A binder to this site on the bacterial regulatory protein RecX faced a mixed chemical problem: covering hydrophobic side chains scattered among arginines, lysines, histidines and acids, without stranding those polar groups away from water.

Target sequence: MKPRSPAEEVRQAALRLLRYRDRSVREMRERLKKKGYDRNLIEREIERLIQERLLDDARFTGVWIRHKLAISHKGKRLIAAELGAKGIDAELFRKVWSEHLEDEIRSAREWALAHAKGYGLLELFERRGRIREGLYRRGYSQEAADAALKEIE

Starting minibinder, 79 residues: SLKEKALEYIEFFRYLAEPKLADRIIKHLEKKIEKFLKEMEEKGETEEEFFLRMILIITKFADFIDAGGKGLDKAIKET

Structure prediction before any mutation:
């Protein structure tokens, strides 16, 4: 068995990181840097992965949005902040987000319905206020929160 | 099936957490799915009620991951 070249070691490390989920370009760079690989080899491998479509920040953004809406039940404001930390700029976020407004409304409705049971003894008006505060803390847009509250009645 | 949908749903934790943490959370949630399905049949709960219960526990573990993943054993014990 021949030892791997330094470039091949970088590539295999990157492929292992991608095996479990998509990653942004920034996250991949940071993970490879923490492993101690040479900067020039990292950048060359990142360029190769982009050309191969194994790194794609727009696709990463869409996958991230879908999972955060469906699983974490977080709304637009919190998701945008998380993606900013991953290196996704506001222009790319807005472009991809335009495809997920209905998904945000569904996410907010699910959160509101699941958490409305905890307020079952409160008057309806007070219960709606508590749910609205919760939706805000989850980062949902006003549009999604308003739509979700219409479904509670 | 309802069970298949729930199992597919929790697999998304593999995108939220590192592999070993995701595996532990998914294994715990698989047990909760079986328990909730049994309780649903015994108590006559609707499919909607089942998924609302799943959303509560799923959101708790997603928040646990976002908080740094500390204290998994306690989080499992509390659910």
């Amino acid at each position: 068995m021949k030892p791997r070249s330094p470039a091949e070691e970088v590539r295999q490390a990157a492929l292992r990181l991608l095996r479990y989920r998509d990653r942004s370009v920034r996250e991949m760079r940071e993970r490879l840097k923490k492993k101690g690989y040479d900067r020039n080899l990292i950048e060359r491998e990142i360029e190769r992965l982009i050309q191969e479509r194994l790194l794609d920040d727009a696709r990463f953004t869409g996958v991230w949005i879908r999972h955060k809406l469906a699983i974490s039940h977080k709304g637009k404001r919190l998701i945008a902040a998380e993606l900013g930390a991953k290196g996704i700029d506001a222009e790319l976020f807005r472009k991809v987000w335009s495809e997920h407004l209905e998904d945000e409304i569904r996410s907010a409705r699910e959160w509101a319905l699941a958490h409305a049971k905890g307020y079952g003894l409160l008057e309806l008006f007070e219960r709606r206020g508590r749910i609205r505060e919760g939706l805000y803390r989850r980062g949902y847009s006003q549009e999604a929160a308003d739509a979700a509250l219409k479904e509670i009645e | 099936s309802l069970k298949e949908k729930a199992l597919e749903y929790i697999e998304f934790f593999r995108y939220l957490a590192e592999p070993k943490l995701a595996d532990r959370i998914i294994k715990h949630l698989e047990k909760k799915i079986e328990k909730f399905l049994k309780e649903m049949e015994e108590k006559g709960e609707t499919e909607e009620e089942f998924f609302l219960r799943m959303i509560l526990i799923i959101t708790k573990f997603a928040d646990f991951i976002d908080a740094g993943g500390k204290g998994l054993d306690k989080a499992i014990k509390e659910t």

All structures and binding effects were computed, not measured. Each mutant was built on the incumbent, the best design so far. Edited residues are the binder's, and the partners they touched are the target's.

## Mutant 1

Glu18 to Tyr removed a salt bridge to target Arg31, while Glu49 to Ala, Ile55 to Thr and Leu56 to Tyr altered helix 3. Ile55 and Leu56 had together covered target His73, Glu110, Ala114 and His115. When these edits were introduced, predicted binding weakened. No reliable pose emerged, but lost charge pairing and packing were plausible causes.

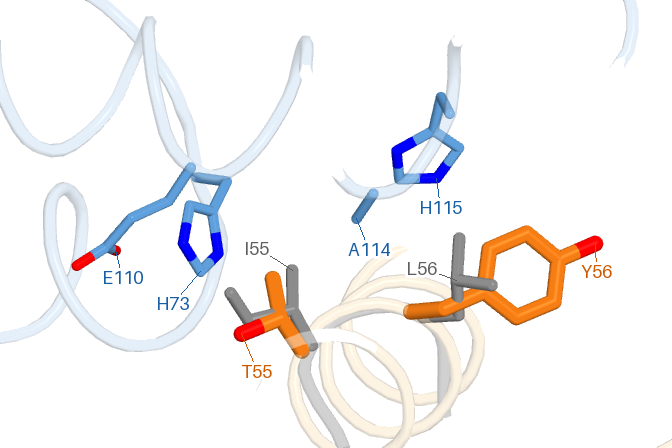
Ile55 to Thr and Leu56 to Tyr (old side chains gray, new orange) beside target His73, Glu110, Ala114 and His115 (blue). In every panel, a dashed line is a polar contact in that particular model; only those that persist from model to model count as bonds in the text.

## Mutant 2

Tyr15 to Phe changed a ring lying against target Arg21, Val63 and His67, alongside Ile55 to His, Leu56 to Glu and Thr59 to Ser. This binder was predicted to underperform the incumbent badly. Its placement was uncertain; polar groups probably suited the patch around target Ala114 poorly.

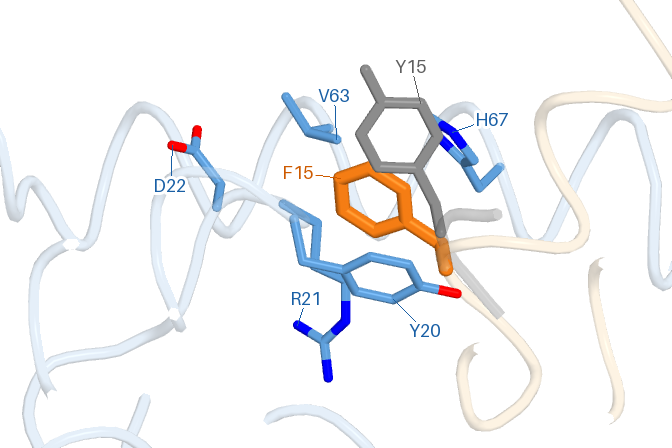
Tyr15 to Phe near target Arg21, Val63 and His67.

## Mutant 3

Tyr15 to Glu came with Leu52 to Phe, which faced target Leu113 and Ala114, and Ile58 to Phe, which faced Ile71. Grafting them onto the incumbent left its modelled grip about the same. Glu15 kept only His67, Phe52 kept both partners, and Phe58 grazed Ile71. Apparently the tyrosine was dispensable in this combination.

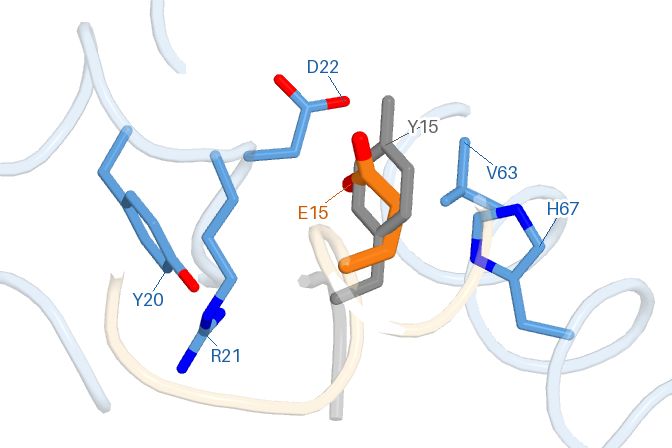
Tyr15 to Glu near target Arg21, Val63 and His67.

## Mutant 4

Ala62 to Lys lengthened a side chain resting on target Ser72, accompanied by Glu48 to Gln and Leu56 to Trp. The substitutions sharply reduced predicted affinity. Without a trustworthy pose, crowding and repulsion near target Lys68 and Lys74 remained guesses.

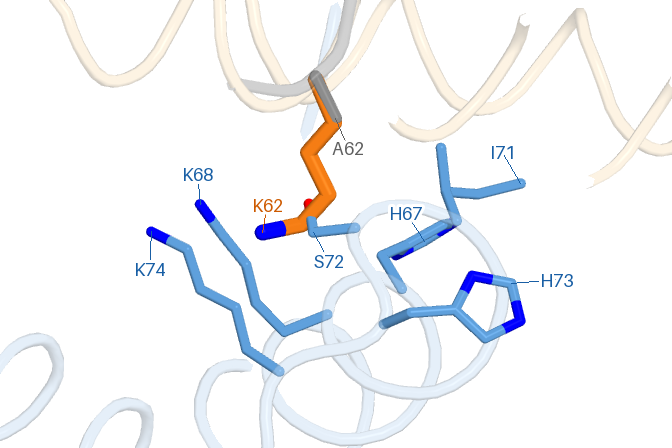
Ala62 to Lys, overlaid on the earlier pose, near target Lys68, Ser72 and Lys74.

## Mutant 5

Glu18 to Arg and Asp63 to Glu altered the salt bridges to target Arg31 and Arg138, respectively. With both introduced, computed binding weakened. The pose was unresolved, though facing arginine with arginine seemed the likelier liability.

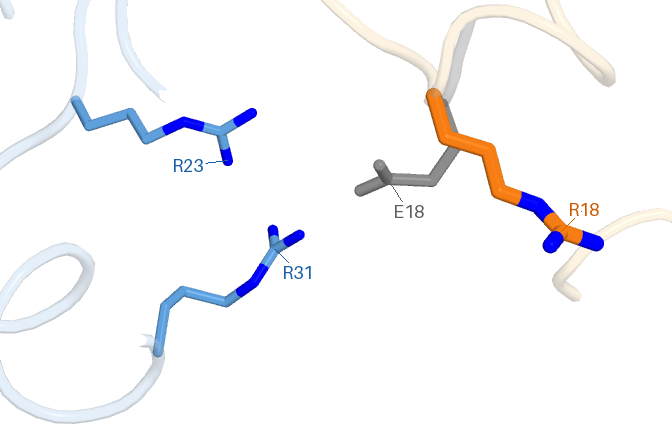
Glu18 to Arg, overlaid on the earlier pose, near target Arg23 and Arg31.

## Mutant 6

Tyr9 to His replaced a ring hydrogen-bonded to the backbone of target Ala70, together with Glu18 to Met and Ala62 to Arg. This binder fell far below the incumbent in predicted binding and could not be placed reliably. Losing an acid while adding a cation probably clashed with the basic surface.

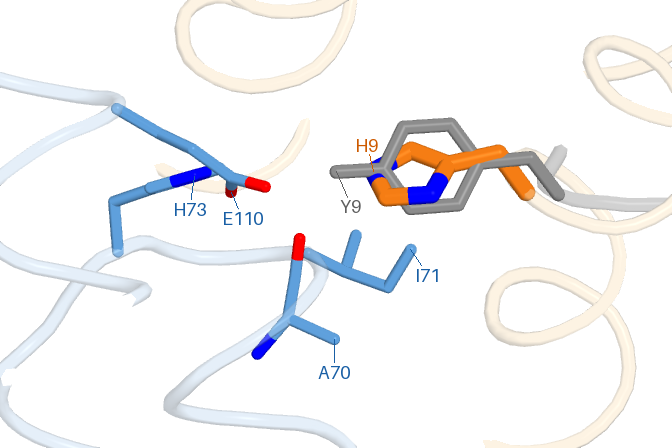
Tyr9 to His, overlaid on the earlier pose, near target Ala70 and Ile71.

## Mutant 7

The edits were Phe13 to Met, Arg14 to Asp and Thr59 to Leu. Phe13 had rested on target Ile71; the others made only glancing contacts. Grafting them in loosened the modelled grip. Leu59 reached target His73 and Trp111, but binder positions 13 and 58 lost their packing against Ile71, perhaps outweighing that gain.

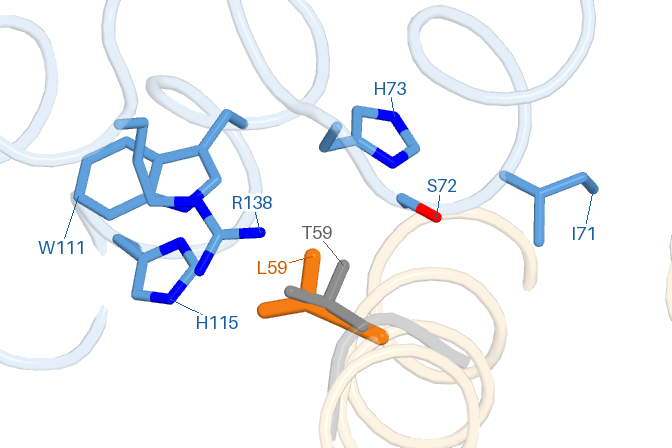
Thr59 to Leu near target His73 and Trp111.

## Mutant 8

Phe12 to Ala and Leu16 to Phe moved a ring one turn along helix 1, over target His67, Lys68 and Ile71, while Pro19 to Glu changed the contact with Tyr20. The substitutions enhanced predicted affinity, and all three were carried forward. Ala12 kept Ile71, Phe16 picked up His67, and Glu19 only brushed Tyr20. The helix may have seated better, though no edit was isolated.

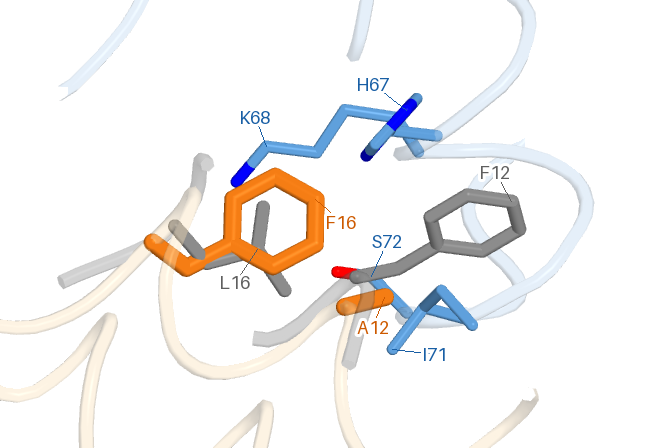
Leu16 to Phe and Phe12 to Ala beside target His67, Lys68 and Ile71.

## Mutant 9

Ile58 to Phe enlarged a neighbor of target Ile71, and Gly71 to Asp changed a binder loop residue with no steady partner. When they were introduced, predicted binding improved, giving a new incumbent. Neither gained a contact. Elsewhere, hydrogen bonds rearranged, with binder Tyr15 now reaching the backbone of target Asp22, so the benefit may have been indirect.

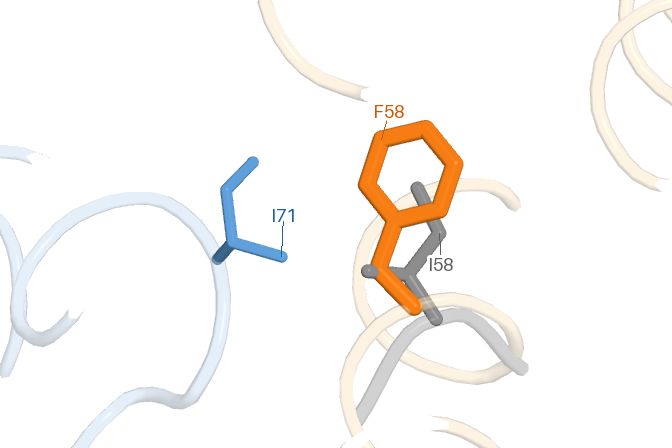
Ile58 to Phe beside target Ile71.

## Mutant 10

Phe16 to Val shrank the cover over target His67, Lys68 and Ile71, and Asp63 to Ala removed the bridge to Arg138, alongside Tyr9 to Arg and Thr59 to Val. This binder was predicted to underperform the incumbent. Arg9 paired with target Glu110 and Val59 met His73, but Val16 retained only Lys68. The new contacts apparently failed to repay the losses.

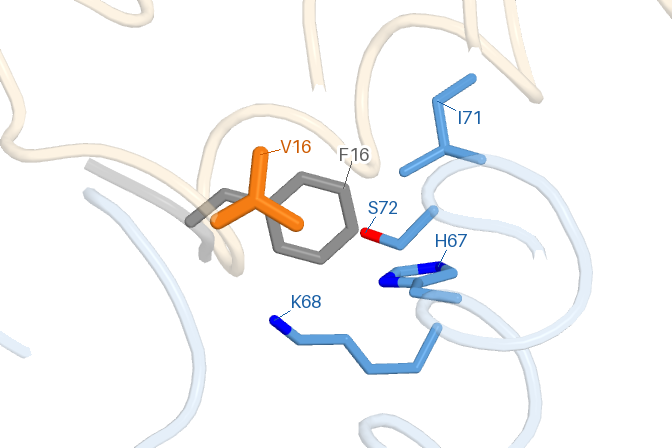
Phe16 to Val beside target His67, Lys68 and Ile71.

## Mutant 11

Tyr15 to Trp enlarged a ring now nestled among target Arg21, Asp22, Phe60, Val63, Trp64 and His67. Glu19 to Met and Ala62 to Gln came with it. Grafting these in greatly loosened the computed grip. Gln62 hydrogen-bonded to Ser72, but Trp15 kept only Arg21 and Met19 left Tyr20, suggesting that the indole did not fit.

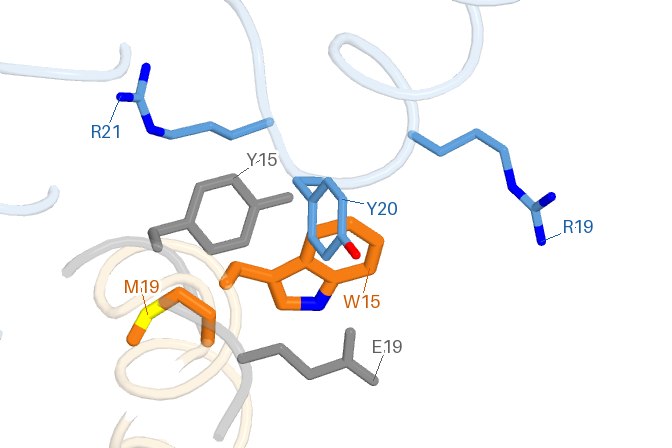
Tyr15 to Trp and Glu19 to Met near target Arg19, Tyr20 and Arg21, with the old binder overlaid on the new pose.

## Mutant 12

Phe16 to Leu restored the original residue beside target His67, Lys68 and Ile71; Arg24 to Lys lay outside the interface. The pair was essentially neutral for predicted affinity and was not kept. Leu16 lost His67, while binder Asp66 gained a bridge to Lys68. The ring at 16 thus seemed unnecessary.

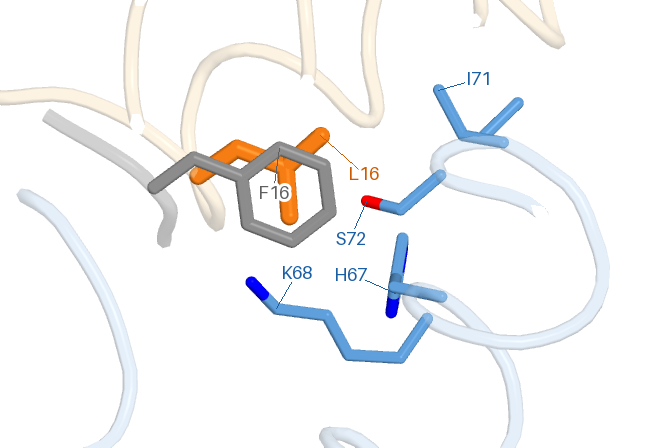
Phe16 to Leu beside target His67, Lys68 and Ile71.

## Mutant 13

Phe16 to Leu and Phe58 to Leu trimmed two neighbors of target Ile71, Glu19 to Pro restored proline against Tyr20, and Thr59 to Ala shortened a loosely engaged residue. With these introduced, predicted binding improved, and all four entered the incumbent. Ala59 settled against target Trp111, Leu16 kept only Ile71, and Leu58 skimmed it. Smaller side chains may have allowed a closer approach.

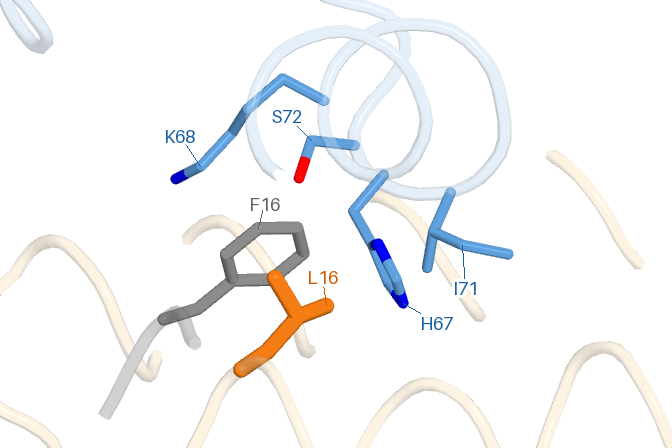
Phe16 to Leu with target His67, Lys68, Ile71 and Ser72.

## Mutant 14

Ala12 to Gln, Tyr15 to Trp and Pro19 to Trp added bulk facing target Ile71, Trp64 and Tyr20, and Asp63 to Tyr removed the acid at Arg138. This binder was predicted to trail the incumbent by far. No dependable pose emerged; crowding and the missing charge were both suspects.

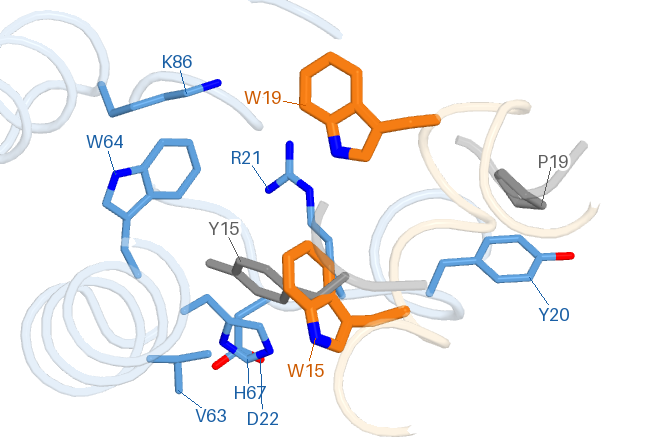
Tyr15 to Trp and Pro19 to Trp, overlaid on the earlier pose, near target Tyr20, Arg21 and Trp64.

## Mutant 15

Ile55 to Leu, Ala59 to Trp and Ala62 to Ser changed residues touching target His73, Trp111 and Ser72, respectively. Grafting them in severely loosened the modelled grip. Yet Trp59 packed broadly and hydrogen-bonded to His73, as Ser62 did to Ser72. The contacts explained this poorly, although binder Leu56 lost Ala114 and Tyr15 lost Trp64, as if wedged away.

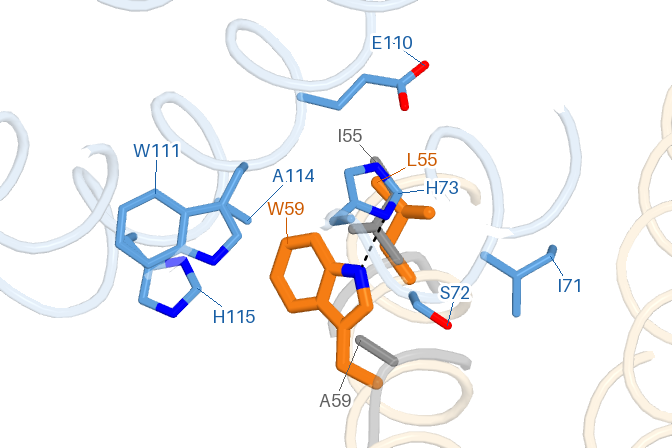
Ala59 to Trp and Ile55 to Leu among target His73, Glu110, Trp111 and Ala114.

## Mutant 16

Ile55 to Val shortened the side chain against target His73 and Glu110, and Asp63 to Phe took away the partner of Arg138. The substitutions greatly reduced expected affinity. Placement was uncertain, but every mutant lacking Asp63 had lost ground, casting suspicion on the broken salt bridge.

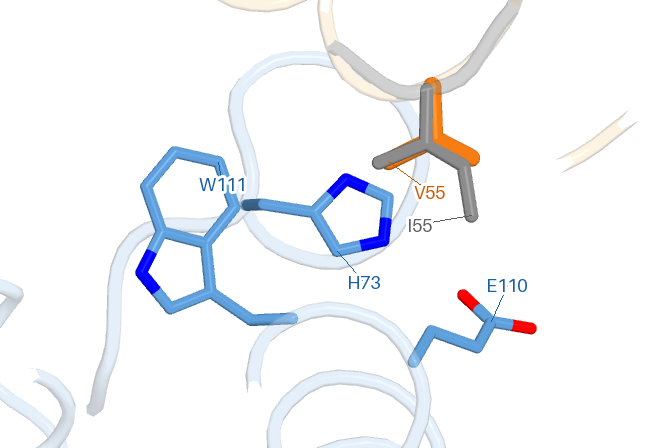
Ile55 to Val, overlaid on the earlier pose, near target His73, Glu110 and Trp111.

## Mutant 17

Leu52 to Glu and Leu56 to Lys put charges where leucines had covered target Leu113 and Ala114, alongside Glu18 to Asp and Arg24 to Lys. When they were introduced, predicted binding weakened drastically. No convincing pose remained. Burying charges was probably costly, and the shorter acid may have missed target Arg31.

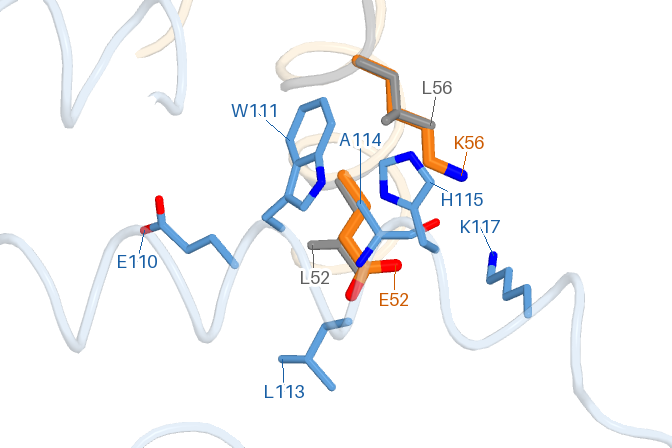
Leu52 to Glu and Leu56 to Lys, overlaid on the earlier pose, near target Leu113 and Ala114.

## What the predictions favored

Mutant 13 was the best overall, with far better predicted binding than the start and a confidently modelled interface. Its net edits were Phe12 to Ala, Ile58 to Leu, Thr59 to Ala and Gly71 to Asp.

Final sequence: SLKEKALEYIEAFRYLAEPKLADRIIKHLEKKIEKFLKEMEEKGETEEEFFLRMILILAKFADFIDAGGKDLDKAIKET

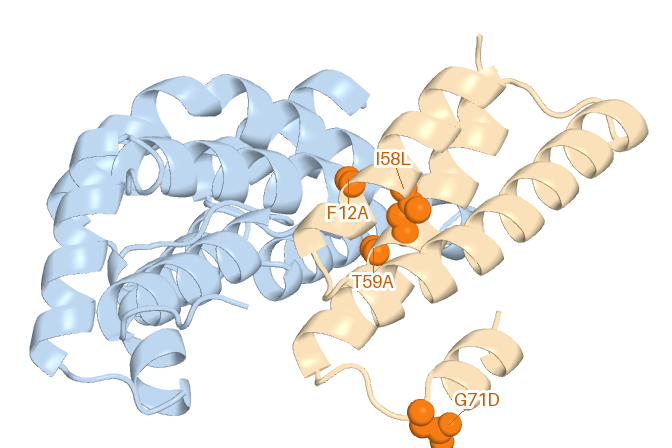
The final complex, with the target pale blue, the binder pale orange and side chains differing from the start as orange spheres.

The predictions favored a close-fitting hydrophobic face bordered by acids, although grouped edits left each position's role an inference. Binder Tyr9, Ala12, Phe13 and Leu16 surrounded target Ile71, with Phe also acceptable at 16. Binder Tyr15 lay between target Arg21 and His67. On helix 3, nonpolar Leu52, Ile55 and Leu56 suited the surface around target His73, Leu113 and Ala114, and small alanines at 59 and 62 suited target Trp111 and Ser72. Binder Glu18 paired with target Arg31, Asp63 with Arg138, and the never-edited Asp66 with Lys68 and Lys74.

The predictions disfavored replacing Glu18 or Asp63, putting polar groups at binder positions 52, 55 or 56, placing tryptophan at 15, and adding bulk at 59 or 62, even when that bulk made new contacts.